# Designing a minibinder against MraZ

The target is the transcriptional regulator MraZ from Gammaproteobacteria.

Target sequence: MFRGYDELTMDAKGRIGLPTRYHDRVLAECQGKFVLTVDLREPCLVLYPLTEWEGIEARFNALPGSNPAIAMLKRRILGYATEISLDSAGRFLISPELRQFARLDKHVVLAGQGKKCEIWLKATWDALQAQILAEDFSAADLAQAIDTLAL

Starting binder sequence: GKEELKKVYEDVKKEYKIAKEKLEKGELTERQAENINGGLSSELEDLYKDLGSKAGEKYKIKRVKTLKEFKEFLKEVEKALEEIEKLLKQ

Predicted starting complex, target first:
Amino acid sequence: MFRGYDELTMDAKGRIGLPTRYHDRVLAECQGKFVLTVDLREPCLVLYPLTEWEGIEARFNALPGSNPAIAMLKRRILGYATEISLDSAGRFLISPELRQFARLDKHVVLAGQGKKCEIWLKATWDALQAQILAEDFSAADLAQAIDTLAL
Amino acid sequence: GKEELKKVYEDVKKEYKIAKEKLEKGELTERQAENINGGLSSELEDLYKDLGSKAGEKYKIKRVKTLKEFKEFLKEVEKALEEIEKLLKQ
């Protein structure tokens, strides 16, 4: 569902607008309801349609609660998780805590990642894109991953 | 307070000017204009609301799809910024 990226402006109250090309499908599939949380490794936020999130949460709840690594993942991913809804203008609020986590300012990037979106500070996103362009794709592990994807 | 609203006003005015310059230089795609329209509309709605005016309600649902529509939208933004400036002086 989600692909490509959009440069968006966050308003003074911390809201961003979901790009209009997604509106019909997200209203049909999840009634405009999402969960916003943090990424495990990157300094970005992750936006899941609620229906997708429920599958993730069910898989988390099926894992052994006594495993310390699973407990840590739950604290981070479920701990930051916030349900949000699109307003009538297709906007949603990013809480101050989540804005602080991703160091968001006015200029953000919404990046489609298939079943979810990422939300990045634009400056961090641009630096990452520059790093990817400078990457040596001839390294054996990376070249194999590229061949697997038929790129 | 009113000083915080003045800072938001100046930021919106700056965004308007950047968008206008990019449009005049042919540097905007329709997708970029649509996203800028959304951002500016949201900020104008809030500025008017915070100043006690209902004039900003028209921005809540207005979306543009073409660069021609975006050009007309920017003319409305210029008028809105003039009205907001007057409200800030009251």

Every structure and effect described here is a computer prediction, not a measurement.

## Helix 1 and the far end of helix 2

The first mutant changes binder isoleucine 18 to lysine, at a helix 1 position with no lasting target contact. Predicted binding is essentially unchanged, and the starting design remains the current lead. Lysine does not engage MraZ either, which probably explains the tolerance.

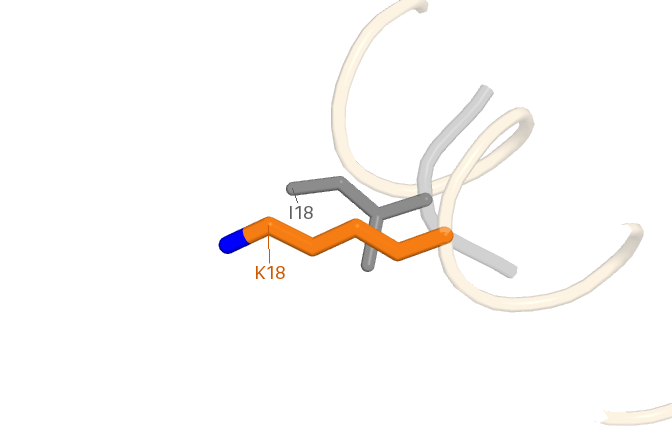
Isoleucine 18 to lysine, with the old side chain gray and the new one orange; target residues, blue in these close-ups, are too distant to appear here. Dashes in these pictures mark polar contacts in a single prediction; the description keeps to bonds found in a majority of the models.

On helix 2, changing lysine 49 to glutamate reverses the charge of another residue without a regular partner. Predicted binding is improved, and this mutant becomes the current lead. Glu49 forms a salt bridge with target Lys13, so attraction plausibly replaces repulsion. Binder Ser42 and Asp46 also settle against target Asp11, while binder Val8 and Glu34 lose their packing against target Ala12 and Thr20.

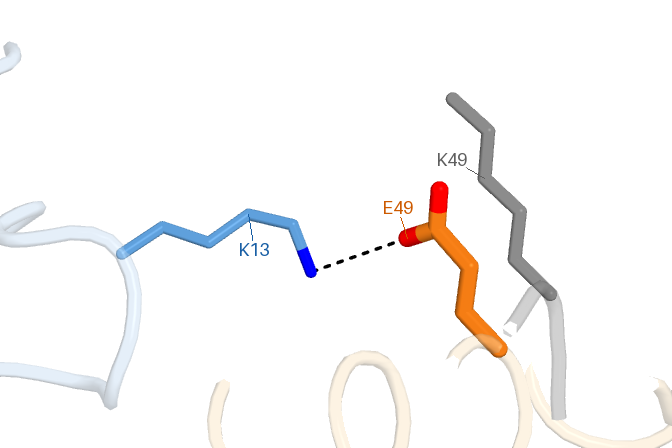
Lysine 49 to glutamate, with target Lys13.

## The middle of helix 2

Changing glycine 39 to asparagine adds a side chain where the binder only grazes target Thr9. Predicted affinity falls sharply. The binder cannot be placed reliably, but one possibility is that the helix lies too close to the target strand to accommodate asparagine.

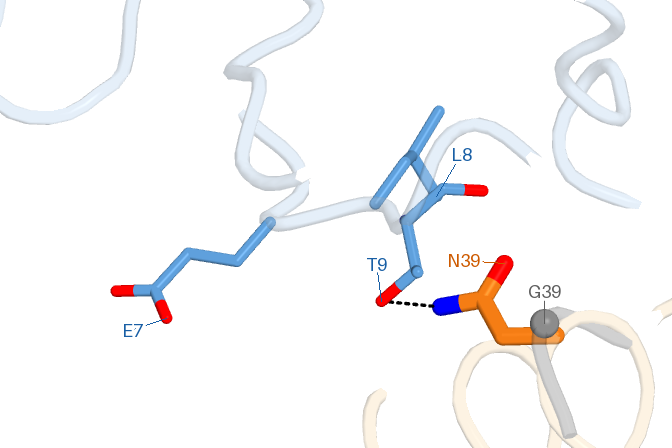
Glycine 39 to asparagine, with target Glu7, Leu8 and Thr9.

Binder Asn35 hydrogen-bonds to target Asp6 and rests against target Leu8. Changing asparagine 35 to aspartate keeps its shape and adds a charge. Predicted binding is weaker, with no dependable model of the complex. Aspartate lacks the amide's hydrogen-bond donor and would probably repel Asp6.

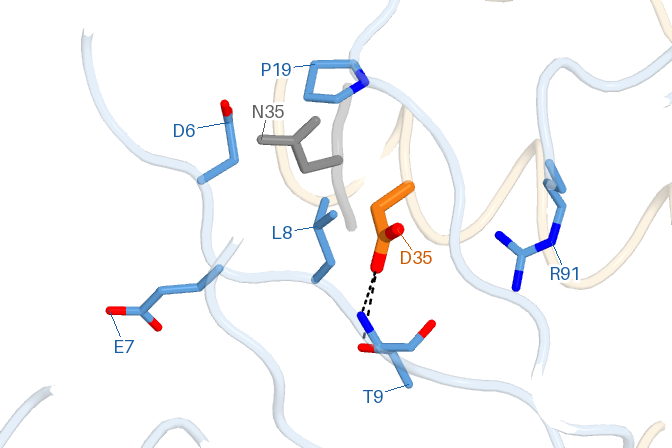
Asparagine 35 to aspartate, with target residues including Asp6 and Leu8.

The next substitution, glutamate 45 to arginine, replaces the salt-bridge partner of target Arg91. It is predicted to be harmful. The new contacts are uncertain, but the likely cost is exchanging an attractive pair for two positive charges.

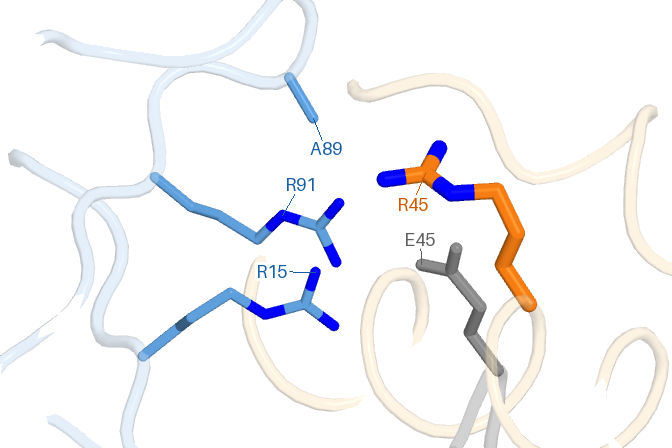
Glutamate 45 to arginine, with target Arg15, Ala89 and Arg91.

## The binder loop near target Thr20

Changing arginine 63 to glutamine alters a loop residue that just brushes target Thr20. The substitution is predicted to be neutral and is not kept. Gln63 lies against Thr20 and hydrogen-bonds to it, while binder Arg31 loses its packing against target Arg21. A new hydrogen bond may add little when it merely replaces bonds to water.

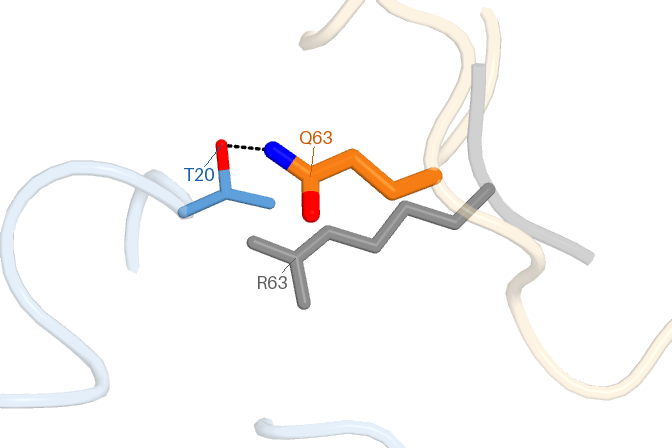
Arginine 63 to glutamine, with target Thr20.

Changing arginine 63 to glycine removes that same side chain altogether. Predicted binding is again about the same, so the current lead keeps arginine. Glycine makes no persistent target contact, and together the two mutants suggest that this position contributes little.

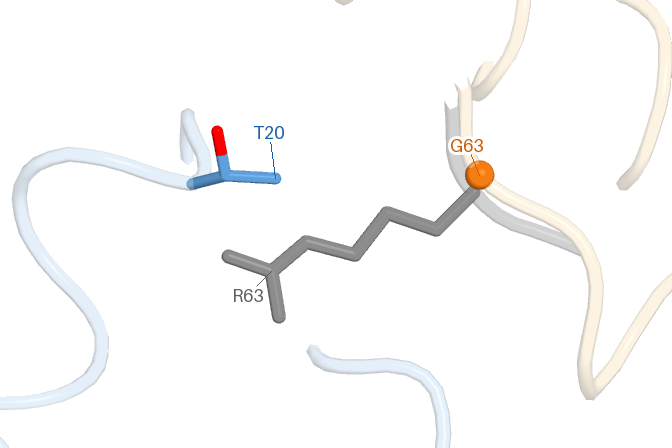
Arginine 63 to glycine, with target Thr20.

## Facing the target's strands

Changing asparagine 35 to glutamine lengthens by one carbon the amide side chain that meets target Asp6 and Leu8. Predicted binding is greatly reduced, and no reliable arrangement emerges. Taken with the aspartate mutant, this suggests that the site needs both a neutral amide and a short reach.

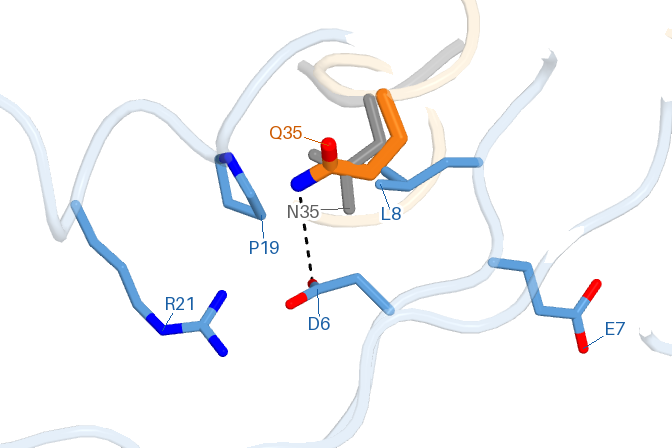
Asparagine 35 to glutamine, with target residues including Asp6, Leu8 and Arg21.

Binder Ser42 sits against target Asp11 and hydrogen-bonds to both it and target Arg91. On changing serine 42 to arginine, predicted affinity falls. The binder shifts, with Arg42 touching target Gly17, Ala89 and Arg91 and bonding to the Ala89 backbone. Binder Asp46 gains a salt bridge to Arg91, but binder Glu43 and Glu45 lose theirs to target Lys106 and Arg91. Arginine seems too bulky for serine's place.

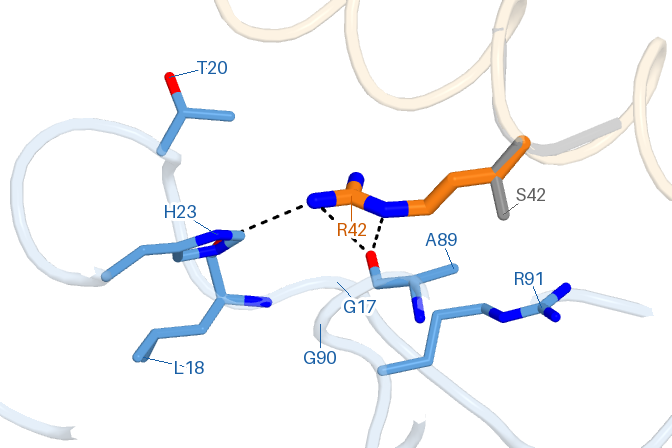
Serine 42 to arginine, with the old binder overlaid on the new pose and target residues including Gly17, Ala89 and Arg91.

On helix 3, changing lysine 60 to arginine alters a residue in marginal contact with target Ala89. This is predicted to be harmless, but it is not carried forward. Arg60 lies near the like-charged target Arg91 and apparently gains no useful partner.

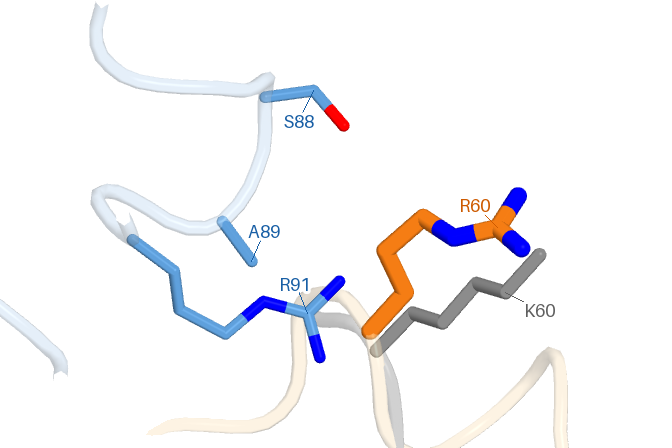
Lysine 60 to arginine, with target Ser88, Ala89 and Arg91.

On helix 1, changing glutamate 15 to glutamine neutralizes a salt-bridge partner of target Lys106. Predicted binding is reduced. Gln15 only skims target Thr9 and Lys106, and binder Asp46 loses its packing against target Asp11. The binder's own Asp11 now pairs with Lys106, seemingly without making up the loss.

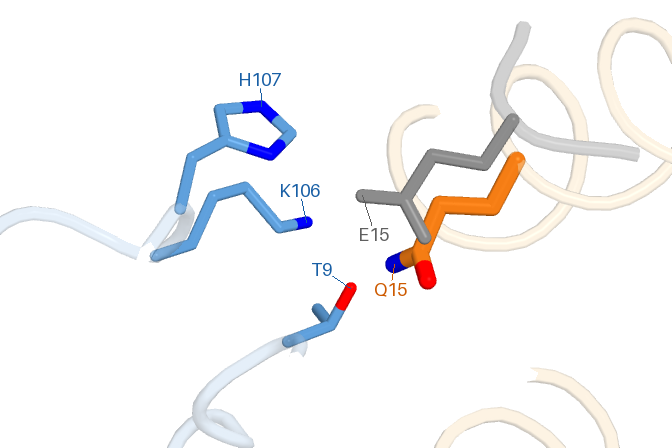
Glutamate 15 to glutamine, with target Thr9, Lys106 and His107.

## Charged positions along helix 2

Binder Arg31 bonds to the backbone of target Tyr5, forms a salt bridge with target Asp6 and lies against the like-charged target Arg21. Changing arginine 31 to asparagine leaves predicted binding roughly unchanged, and the current lead stands. Asn31 retains only a glancing contact with Arg21. Relief from repulsion may offset the lost bonds.

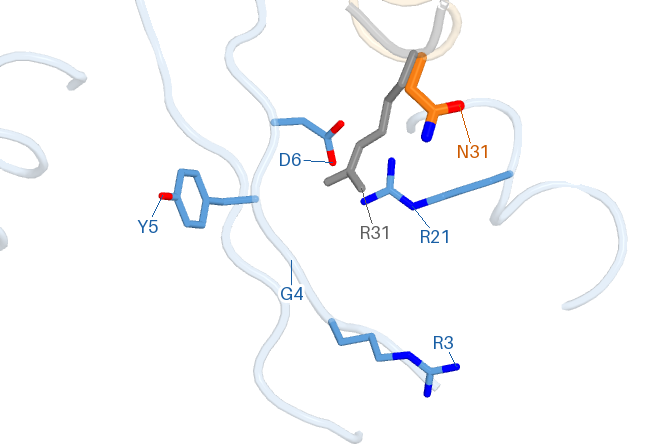
Arginine 31 to asparagine, with target residues including Tyr5, Asp6 and Arg21.

Changing glutamate 43 to aspartate shortens a side chain that touches target Asp11 and pairs with target Lys106. Predicted affinity rises, and the substitution joins Glu49 in the current lead. Asp43 keeps both contacts. Binder Val8 regains target Ala12, and binder Glu15 trades its Lys106 salt bridge for a hydrogen bond to target His107. The shorter acid may let the helices seat more snugly.

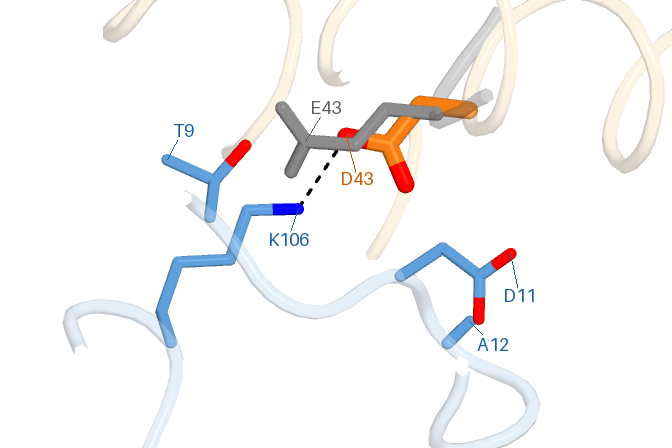
Glutamate 43 to aspartate, with target Thr9, Asp11, Ala12 and Lys106.

Changing arginine 31 to leucine puts a hydrocarbon at the position that contacts target Tyr5, Asp6 and Arg21. This is predicted to be strongly deleterious, and the binder's placement becomes uncertain. Asparagine is tolerated here, albeit in the previous lead, so polarity probably matters more than positive charge. Leucine could shield polar target groups from water without offering them hydrogen bonds.

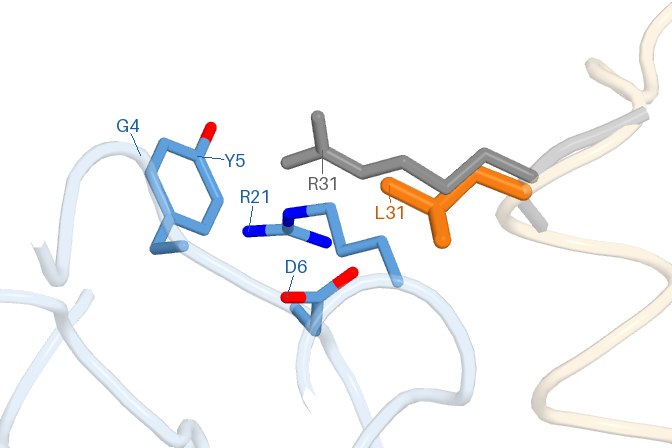
Arginine 31 to leucine, overlaid on the earlier design's pose, with target Gly4, Tyr5, Asp6 and Arg21.

## Around the target's Ala12–Lys13 loop

Binder Asp46 forms salt bridges with target Lys13 and Arg15 and sits near the negatively charged target Asp11. On changing aspartate 46 to isoleucine, predicted binding is much stronger, and this mutant becomes the current lead. Ile46 nestles against target Asp11, Ala12 and Lys13, while binder Asp43 gains a hydrogen bond to the Ala12 backbone. Better packing and less repulsion probably outweigh the lost salt bridges.

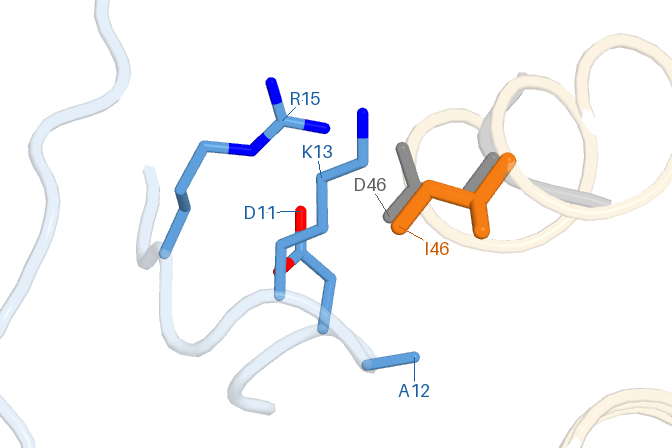
Aspartate 46 to isoleucine, with target Asp11, Ala12, Lys13 and Arg15.

Changing aspartate 43 to lysine reverses the charge that now meets target Asp11, Ala12 and Lys106. Predicted affinity falls steeply, leaving no trustworthy structure to inspect. Lysine would presumably repel Lys106, and its side chain cannot accept a backbone hydrogen bond.

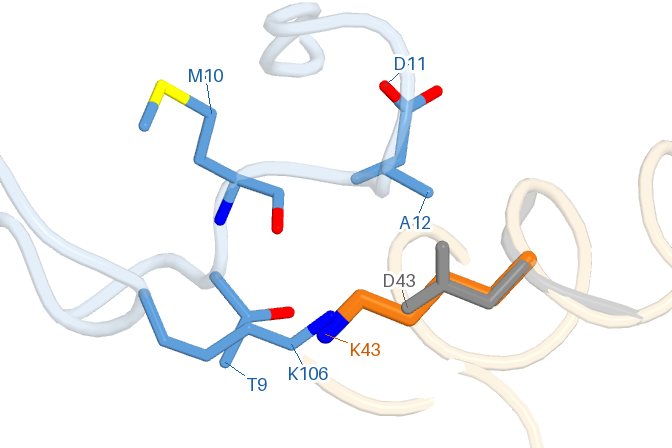
Aspartate 43 to lysine, overlaid on the earlier design's pose, with target residues including Asp11, Ala12 and Lys106.

Changing glycine 39 to glutamine places a long amide where the binder lightly meets target Thr9. Predicted binding is far weaker. Gln39 touches target Leu8 and Thr9 and hydrogen-bonds to the latter. However, binder Glu15 loses target His107, and binder Asp43 loses target Lys106, which pairs with binder Asp11 instead. As with asparagine, added bulk probably disturbs the seating of the helix.

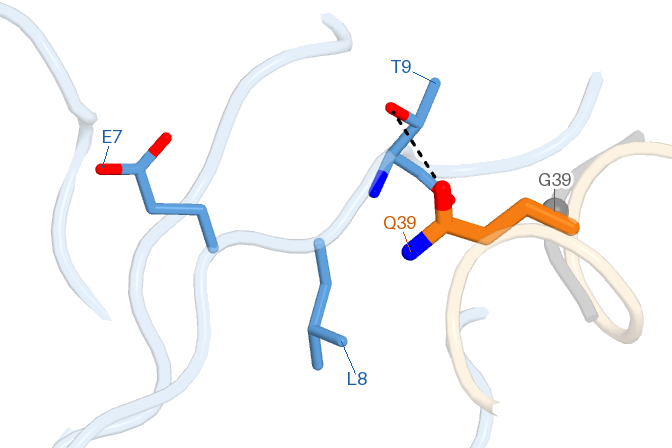
Glycine 39 to glutamine, with target Glu7, Leu8 and Thr9.

## The interface as a whole

The best design combines lysine 49 to glutamate, glutamate 43 to aspartate and aspartate 46 to isoleucine. Its predicted binding is greatly improved over the start, and its interface is modelled with confidence.

Final binder sequence: GKEELKKVYEDVKKEYKIAKEKLEKGELTERQAENINGGLSSDLEILYEDLGSKAGEKYKIKRVKTLKEFKEFLKEVEKALEEIEKLLKQ

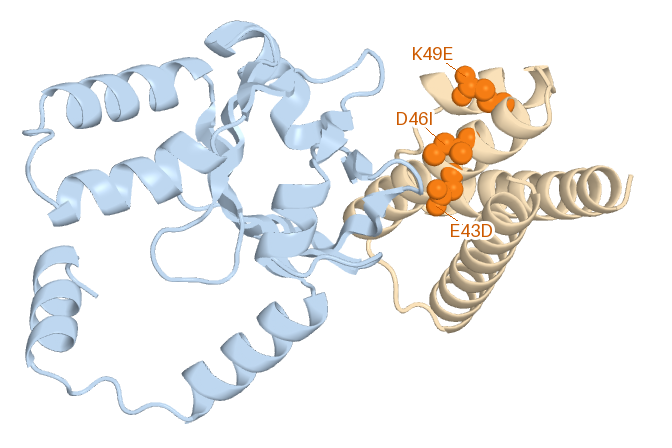
The final complex, with the target pale blue, the binder pale orange and the substituted side chains as orange spheres.

The predictions favor an interface carried by binder helix 2, with compact residues at its center: Asn35 against target Asp6 and Leu8, Gly39 beside target Thr9, and Ser42 between target Asp11 and Arg91. At binder position 46, they prefer hydrophobic isoleucine to an acid near target Asp11.

Around this center, they favor acidic binder residues: a short Asp43 for target Lys106 and the Ala12 backbone, Glu45 for target Arg91, Glu49 for target Lys13, and Glu15 near target Lys106 and His107. Binder position 31 appears to need a polar side chain, whereas 18, 60 and 63 tolerate the substitutions tried.

To preserve predicted binding, avoid added bulk at 39 or 42, extra length or negative charge at 35, positive charge at 43 or 45, loss of the charge at 15, and a hydrophobic side chain at 31.